# Fitting a nanobody to holo-[acyl-carrier-protein] synthase

The surface this nanobody covers on bacterial holo-[acyl-carrier-protein] synthase is built from helices and a short, charged loop. It mixes nonpolar side chains with acidic and basic ones.

Target sequence: MAIYGVGIDLIRVERIRELFNKSPEKAMKRLFTGQECDYCLKKRDPAPCFAMRFSAKEAFAKALGTGIGKDVGWKDVEVVPDNLGKPEIRLSKKLREYCLQHGIISWHLSLTDDGEYGAALVVLEKREEKD

Starting nanobody: QVQLVESGGGLVQAGGSLRLSCAASESISSFNMMGWFRQAPGPEREFVATISTKDDSTYYRNSVKGRFTISRDNAKNTVYLQMNNMKPEDTAVYYCAAWGKGPRRGGFKWPYWGQGTQVTVSS

Folding the sequences together gives this model.
């Protein structure tokens, strides 16, 4: 097992509140998937939930080495809970194919927040080379 | 003490229409955004539609786009959900939600919820 890259991102939750207070429709349309909006909007305070999703997308792009842009869009990285409620990354078809072409076979996510800040850690694994 | 009261639910045949209303206890222009969620038996509550009170921008769940329309009437302090061409999969309890403006109203922090209204679509 080998590491392709690691990304970490820290965000102020207040930055997300400011985006939504200005234009919630634009924030949701541009930055988050329908499933992410569905999950976060039902929370008592949705802003930490969105902040961690925002941070996860940033962390993924950092681990990949590209940043968010034309090749990796905000909605290409989706955070969804698994059967036990653990947050996991789901990739768009385009981004998943990009990762596989570069030998990236697994991606791992950890999220945390304290109400004022949210943070995400992403680890990308690659195929081991044969000797 | 914000109160949201949904009405207009009921039984409808597939292909039919219903209009839900959400009456707010204060001016809806005092909120940042209002919207509708629904909960079918079993799965979690899901997003349906939102409307920005700033510029009336709307956002819809993909499965209801083109069939459902969210709108508002400031004079009546009411948000509507017009549901057309209804399908059995639209069967759920529908909830109104509202998000306050600025720090005095919790900002984006605390949505207010209604009690819900049942919608049943028979095949």
């Amino acid at each position: 097992m080998a590491i392709y890259g690691v990304g970490i991102d820290l965000i102020r939750v207040e930055r997300i509140r400011e985006l939504f207070n200005k234009s919630p429709e634009k924030a949701m349309k541009r930055l988050f998937t329908g499933q992410e909006c569905d999950y976060c909007l039902k929370k008592r305070d949705p802003a930490p939930c969105f902040a961690m999703r925002f941070s996860a997308k940033e962390a993924f792009a950092k681990a990949l080495g590209t940043g968010i842009g034309k090749d990796v869009g905000w909605k290409d990285v989706e955070v969804v809970p698994d059967n036990l409620g653990k947050p996991e990354i789901r990739l768009s078809k385009k981004l998943r194919e990009y990762c596989l072409q570069h030998g990236i076979i697994s991606w791992h996510l950890s999220l945390t927040d304290d109400g004022e800040y949210g943070a995400a850690l992403v680890v990308l694994e690659k195929r081991e080379e044969k000797d | 003490q914000v109160q949201l009261v949904e009405s207009g639910g009921g039984l409808v045949q597939a292909g039919g229409s219903l209009r839900l209303s959400c009456a707010a206890s204060e001016s809806i222009s005092s909120f940042n955004m209002m919207g509708w969620f629904r909960q079918a038996p079993g799965p979690e509550r899901e997003f349906v539609a939102t409307i920005s009170t700033k510029d009336d921008s709307t956002y819809y769940r993909n499965s209801v786009k083109g069939r459902f329309t969210i709108s508002r009437d400031n004079a009546k302090n009411t948000v509507y959900l017009q549901m057309n061409n209804m399908k059995p999969e639209d069967t759920a309890v529908y909830y109104c939600a509202a998000w306050g403006k600025g720090p005095r109203r919790g900002g984006f922090k605390w949505p207010y919820w209604g009690q819900g209204t049942q919608v049943t679509v028979s095949s």

All structures and changes in binding here come from computation, with nothing measured. Residues are numbered sequentially along each chain, not by an antibody scheme, and belong to the nanobody unless marked as the target's. Each trial alters the best design so far, called the incumbent.

## 1. K54N and K109Y

K54 in CDR2 grazes target K22, while K109 in CDR3 rests against target D45. What happens when both lose their charge?

Prediction: Modelled binding improves, and both swaps are kept. N54 hydrogen-bonds to the backbone of target N21, while Y109 only brushes target R44 and P46. The new bond may help, but neither swap is tested alone.

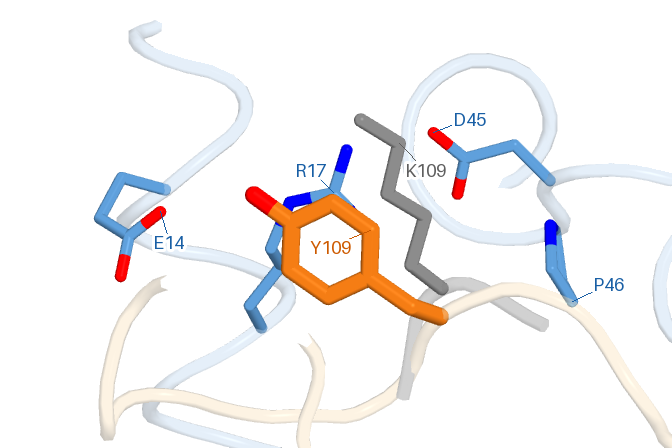
K109Y near target E14, R17, D45 and P46, with the old side chain gray, the new one orange and target residues blue. Here and below, any dashes link polar atoms that lie close in one sampled model; a bond that most other predictions lack is treated as absent in the text.

## 2. S52F and R104A

S52 in CDR2 touches target P24, and R104 in CDR3 sits near the like-charged target R17. How does the design fare with a ring at 52 and no charge at 104?

Prediction: It is predicted to bind far worse, and the incumbent stays. The variant cannot be placed reliably on the target. Phenylalanine may crowd target P24, though either swap could be responsible.

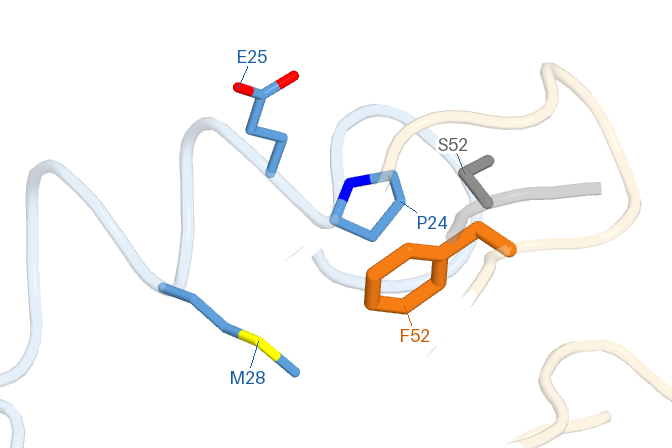
S52F beside target P24, E25 and M28.

## 3. Y109R and P111V

In CDR3, Y109 lightly touches target R44 and P46, and P111 leans on target R44. Do arginine and valine suit this stretch?

Prediction: The modelled interaction gets weaker, so both are dropped. R109 forms a salt bridge with target D45 but approaches the positive target R17, and V111 makes no lasting contact. The nanobody shifts, losing framework hydrogen bonds to target D38 and K42, which may outweigh the bridge.

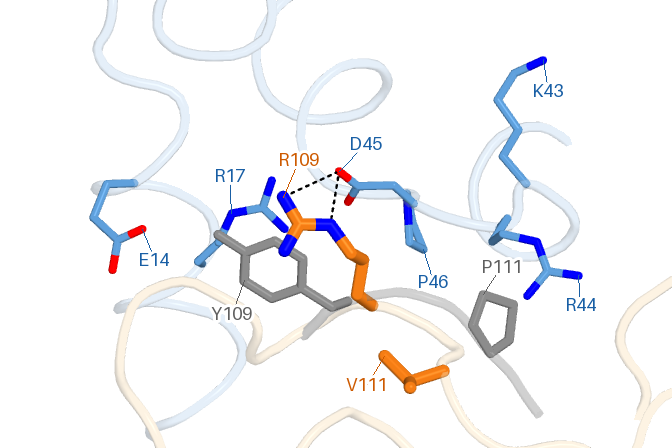
Y109R and P111V with target R17, R44, D45 and P46.

## 4. S52G

The small side chain of S52 lies against target P24. What does removing it do?

Prediction: This swap is expected to hurt greatly and is discarded. No dependable binding arrangement emerges. Glycine may both give up the contact and loosen CDR2.

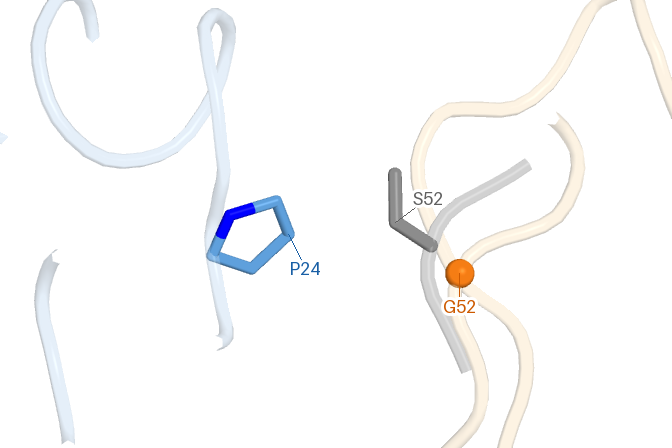
S52G next to target P24.

## 5. F108K and P111Q

In the incumbent, F108 of CDR3 only grazes target R17, and P111 meets target R44. How do two flexible, polar side chains compare?

Prediction: Predicted binding is sharply reduced, and the incumbent stands. The variant's position is too uncertain to read contacts from. Plausible costs are a charge near nonpolar target residues and the loss of proline's stiffness.

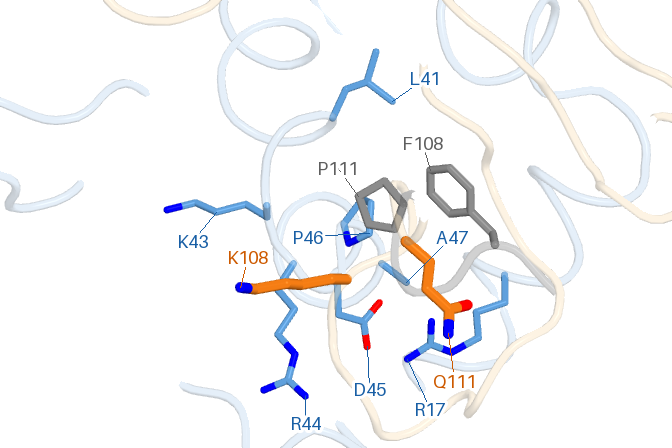
F108K and P111Q, laid onto the earlier design's pose, with target R17, L41, R44 and P46.

## 6. R104Y and R105N

R104 lies close to target R17, while its CDR3 neighbour R105 has no consistent partner. What if both become neutral?

Prediction: The pair is predicted to be highly damaging and is set aside. No trustworthy complex results, and the old contacts do not explain the loss.

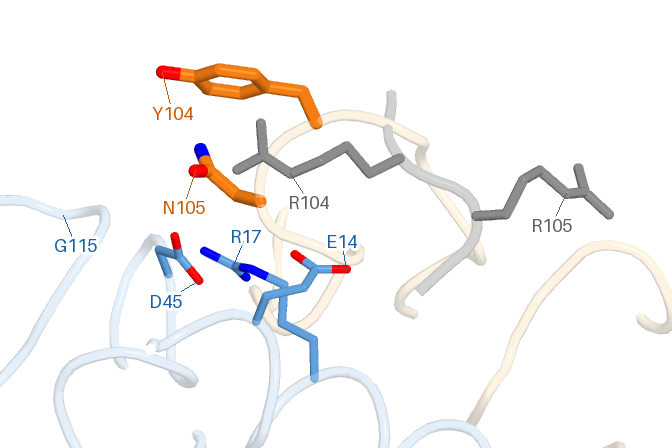
R104Y and R105N, overlaid on the earlier design's pose, near target E14, R17 and D45.

## 7. Y59N

The ring of Y59 in CDR2 lies across target M28 and K29. Can asparagine do that job?

Prediction: The modelled interaction gets much weaker, with no well-defined placement, so tyrosine stays. Asparagine is probably too short and polar to cover methionine and the hydrocarbon stem of lysine.

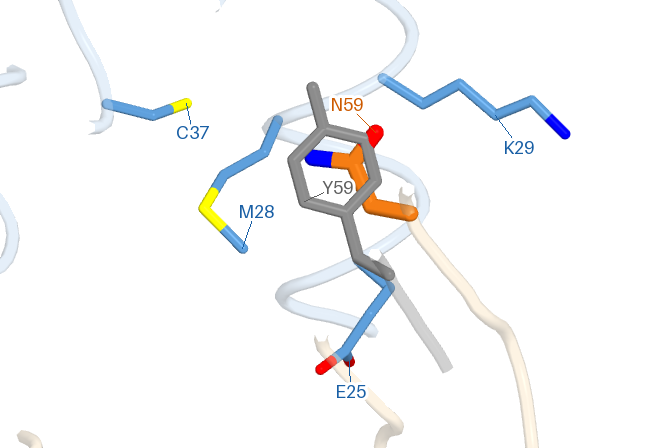
Y59N with target E25, M28 and K29.

## 8. F108L

F108 has just its glancing contact with target R17. What follows if a smaller, branched hydrophobic side chain replaces the ring?

Prediction: The variant is predicted to bind better and becomes the incumbent. L108 nestles among target F20, P46, A47 and F50, and the backbones of L108 and G107 hydrogen-bond to target R17. Nanobody N32 and M33 also gain contact with target F20. Leucine seems to fit this nonpolar patch in a way that lets the surrounding loops settle.

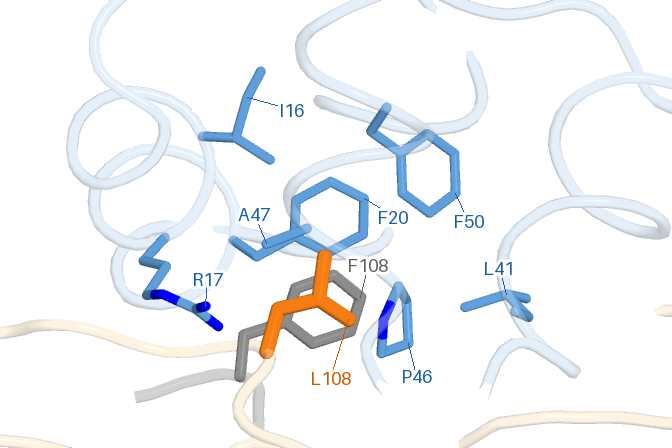
F108L among target R17, F20, P46, A47 and F50.

## 9. L108W and Y109S

L108 occupies that patch, and Y109 now rests on target R17. What comes of enlarging the first and shrinking the second?

Prediction: Predicted binding falls steeply, and neither swap is kept. W108 reaches target F20, L41 and P46 but misses target A47 and F50, and the backbone bond to target R17 is gone. S109 merely skims target R44. Excess bulk, the lost tyrosine or both may be at fault.

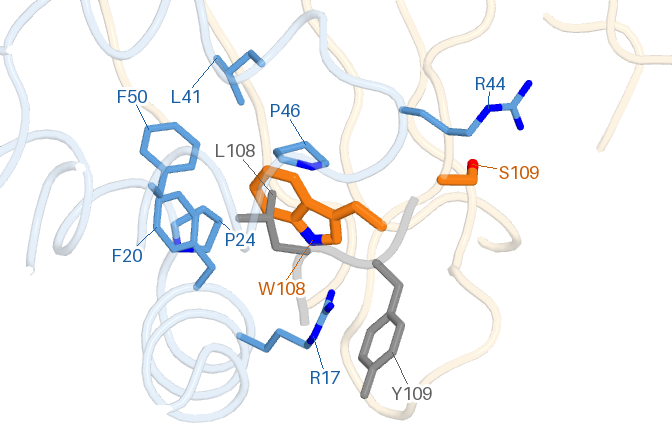
L108W and Y109S with target R17, F20, L41, R44 and P46.

## 10. N32Y and L108F

N32 in CDR1 hydrogen-bonds to the backbone of target F20, a residue L108 also touches. Are aromatic rings favoured at these two positions?

Prediction: Together they are expected to hurt badly, so the incumbent remains. Y32 makes contacts with target F20, N21 and P24, but positions 107 and 108 lose their backbone bonds to target R17. Trial 8 makes F108 a suspect, though the share due to Y32 is unknown.

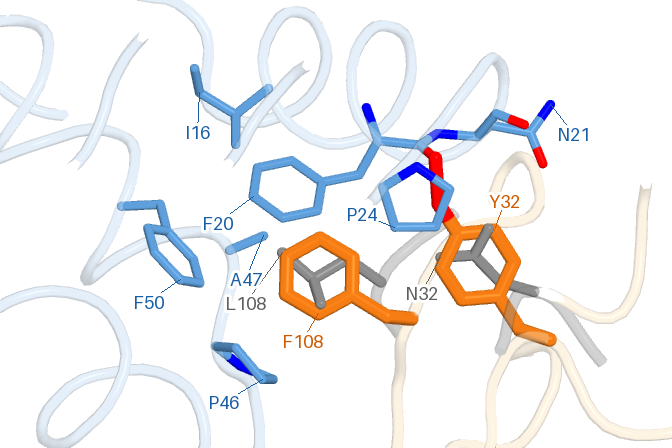
N32Y and L108F beside target F20, N21, P24, P46 and F50.

## 11. S57Y and W99L

S57 in CDR2 touches target E25, and W99 in CDR3 sits against target L41. What happens when one gains a ring and the other becomes leucine?

Prediction: The design is predicted to bind much worse and is dropped. Y57 spreads over target E25, M28 and K29, but L99 loses hold of the target, and framework hydrogen bonds to target D38 and K42 disappear. Leucine may be too short here, or tyrosine may displace the nanobody.

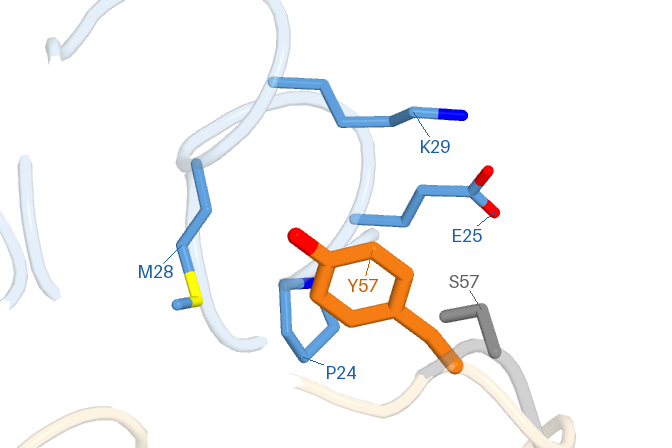
S57Y near target P24, E25, M28 and K29.

## 12. R104K and Y109W

R104 now brushes target E14, while Y109 lies against target R17. Do swaps that preserve charge and aromatic character make a difference?

Prediction: The modelled interaction gets far weaker, and both are rejected. K104 finds no stable partner, W109 only grazes target R44 and P46, and G107 loses its bond to target R17. This suggests that CDR3 depends on shape as well as chemical class.

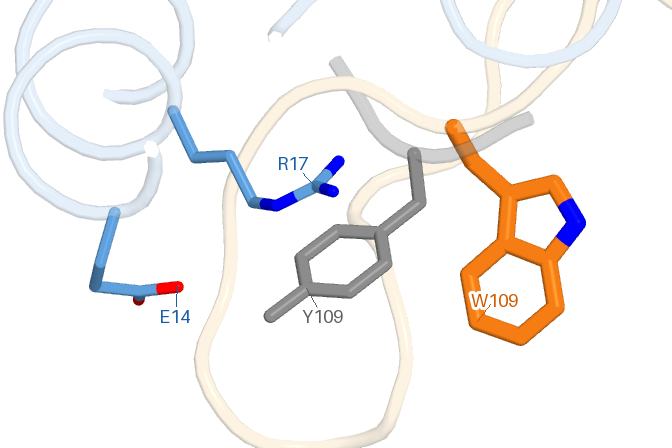
Y109W with target E14 and R17.

## 13. L108K and P111N

L108 contacts target F20, P46, A47 and F50, and P111 now also touches target P46. How do lysine and asparagine fare?

Prediction: They are predicted to be severely damaging, leaving the incumbent in place. The bound arrangement is unresolved. Burying a charge in the patch is probably costly, but as in trial 5, the proline changes too.

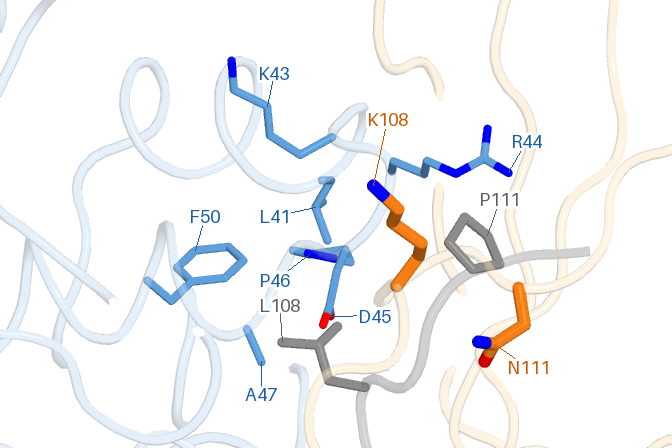
L108K and P111N, superimposed on the earlier design's pose, with target L41, P46, A47 and F50.

## 14. R105S

R105 now hydrogen-bonds to target N21 through its own backbone. What does shortening its side chain do?

Prediction: Predicted binding is reduced, and the swap is not adopted. S105 keeps no regular contact with the target. The side chain may influence a backbone bond by affecting how the loop sits.

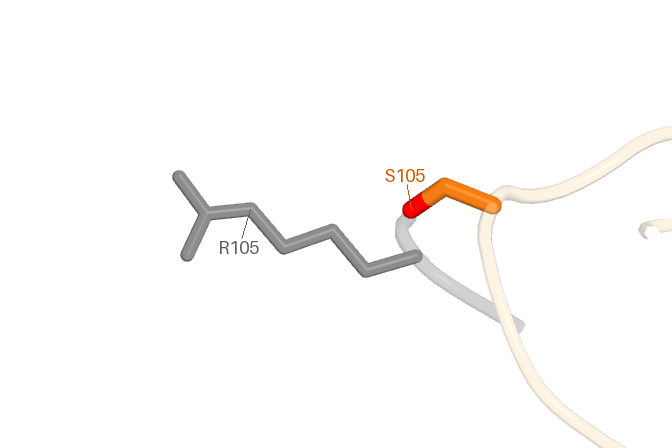
R105S, with the old binder laid onto the new pose and no target residue near enough to draw.

## 15. G106A and P111T

G106 in CDR3 passes lightly by target E14, R17 and N21, and P111 rests on target P46. What comes of replacing the most flexible amino acid and the most constrained?

Prediction: Binding is expected to be much worse, so both originals stay. No reliable placement is found. Either swap could disturb the shape of CDR3.

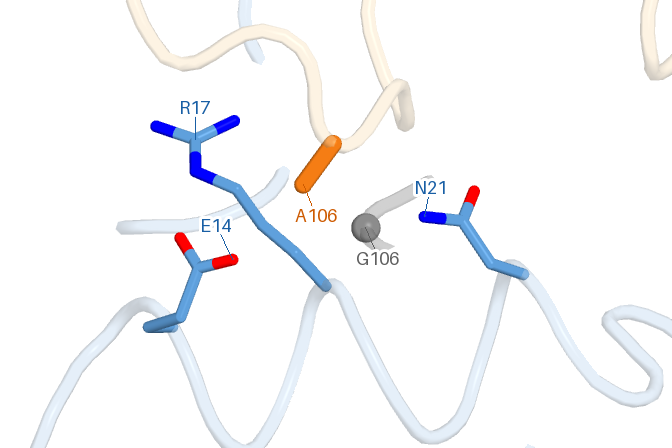
G106A near target E14, R17 and N21.

## 16. D55K

D55 in CDR2 has no persistent contact with the target. Does reversing its charge matter?

Prediction: The swap is expected to hurt and is left out. K55 hydrogen-bonds to the backbone of target K22, but N32 and M33 lose target F20, and S52 loses target P24. The new bond apparently comes at the price of a good fit nearby.

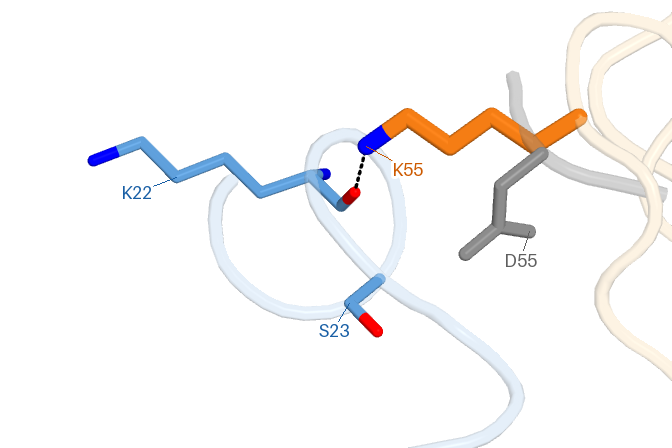
D55K beside target K22 and S23.

## 17. N32L and R105S

N32 bonds to the backbone of target F20, and the backbone of R105 bonds to target N21. What happens when leucine at 32 accompanies serine at 105?

Prediction: The pair is predicted to be advantageous, and both are carried forward. L32 lies against target F20 and P24. S105 hydrogen-bonds to target E14 and N21 and touches target E18, although G107 loses its bond to target R17. Since R105S alone is unfavourable, N32L appears to make the difference, perhaps by seating the nanobody so that serine can reach the helix.

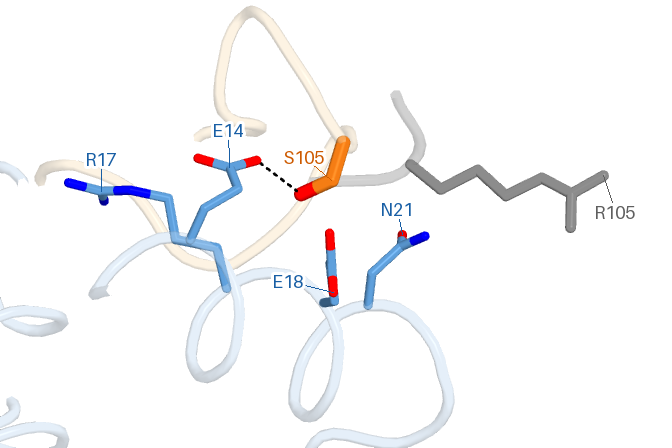
R105S with target E14, R17, E18 and N21.

## 18. P111E

P111 sits against target P46, near the positive target K43 and R44. Does glutamate suit this spot?

Prediction: Predicted binding is greatly reduced, and proline stays. The variant has no credible placement. Because position 111 changes alone here, the result suggests that proline's shape or nonpolar contact is worth more than a possible charge pair.

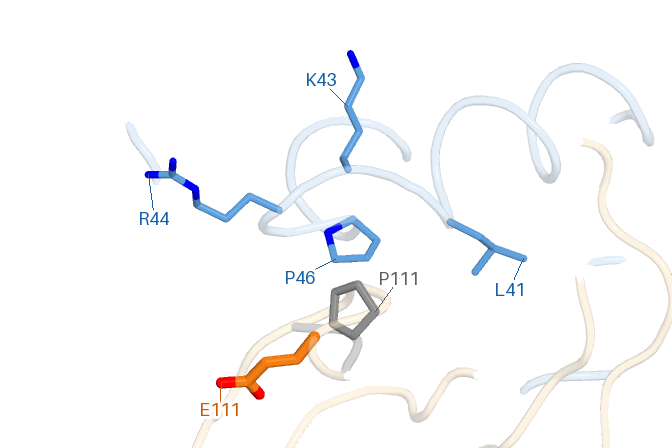
P111E, laid onto the earlier design's pose, with target L41, K43, R44 and P46.

## What this target asks of a binder

The best design comes from trial 17. It carries N32L, K54N, R105S, F108L and K109Y, has a confidently modelled interface, and is predicted to bind far better than the starting nanobody.

Final sequence: QVQLVESGGGLVQAGGSLRLSCAASESISSFLMMGWFRQAPGPEREFVATISTNDDSTYYRNSVKGRFTISRDNAKNTVYLQMNNMKPEDTAVYYCAAWGKGPRSGGLYWPYWGQGTQVTVSS

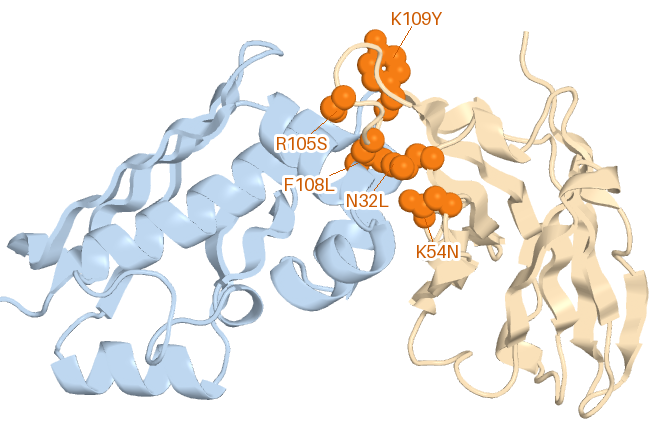
The whole final complex, with the target pale blue, the binder pale orange and side chains that differ from the start as orange spheres.

The predictions favour moderately sized hydrophobic side chains around target F20. Leucine at 108 meets target F20, P46 and F50 and outperforms phenylalanine. Leucine at 32 covers target F20 and P24, and is favoured together with a small polar serine at 105, facing target E14 and E18.

Around these, the predictions favour keeping serine at 52 against target P24, tyrosine at 59 over target M28 and K29, and proline at 111 against target P46. Y109 on target R17 and W99 on target L41 also seem worth keeping, though both are changed only in pairs. The untested framework contributes too: nanobody F37, F47 and W113 together cover target D38, L41 and K42, and nanobody E44 forms a salt bridge with target K42.

The predictions disfavour designs that put charge or extra bulk at 108, replace P111 or S52, shorten Y59, or reverse the charge at 55. They also caution against gaining a single salt bridge or hydrogen bond at the expense of contacts across the rest of the interface.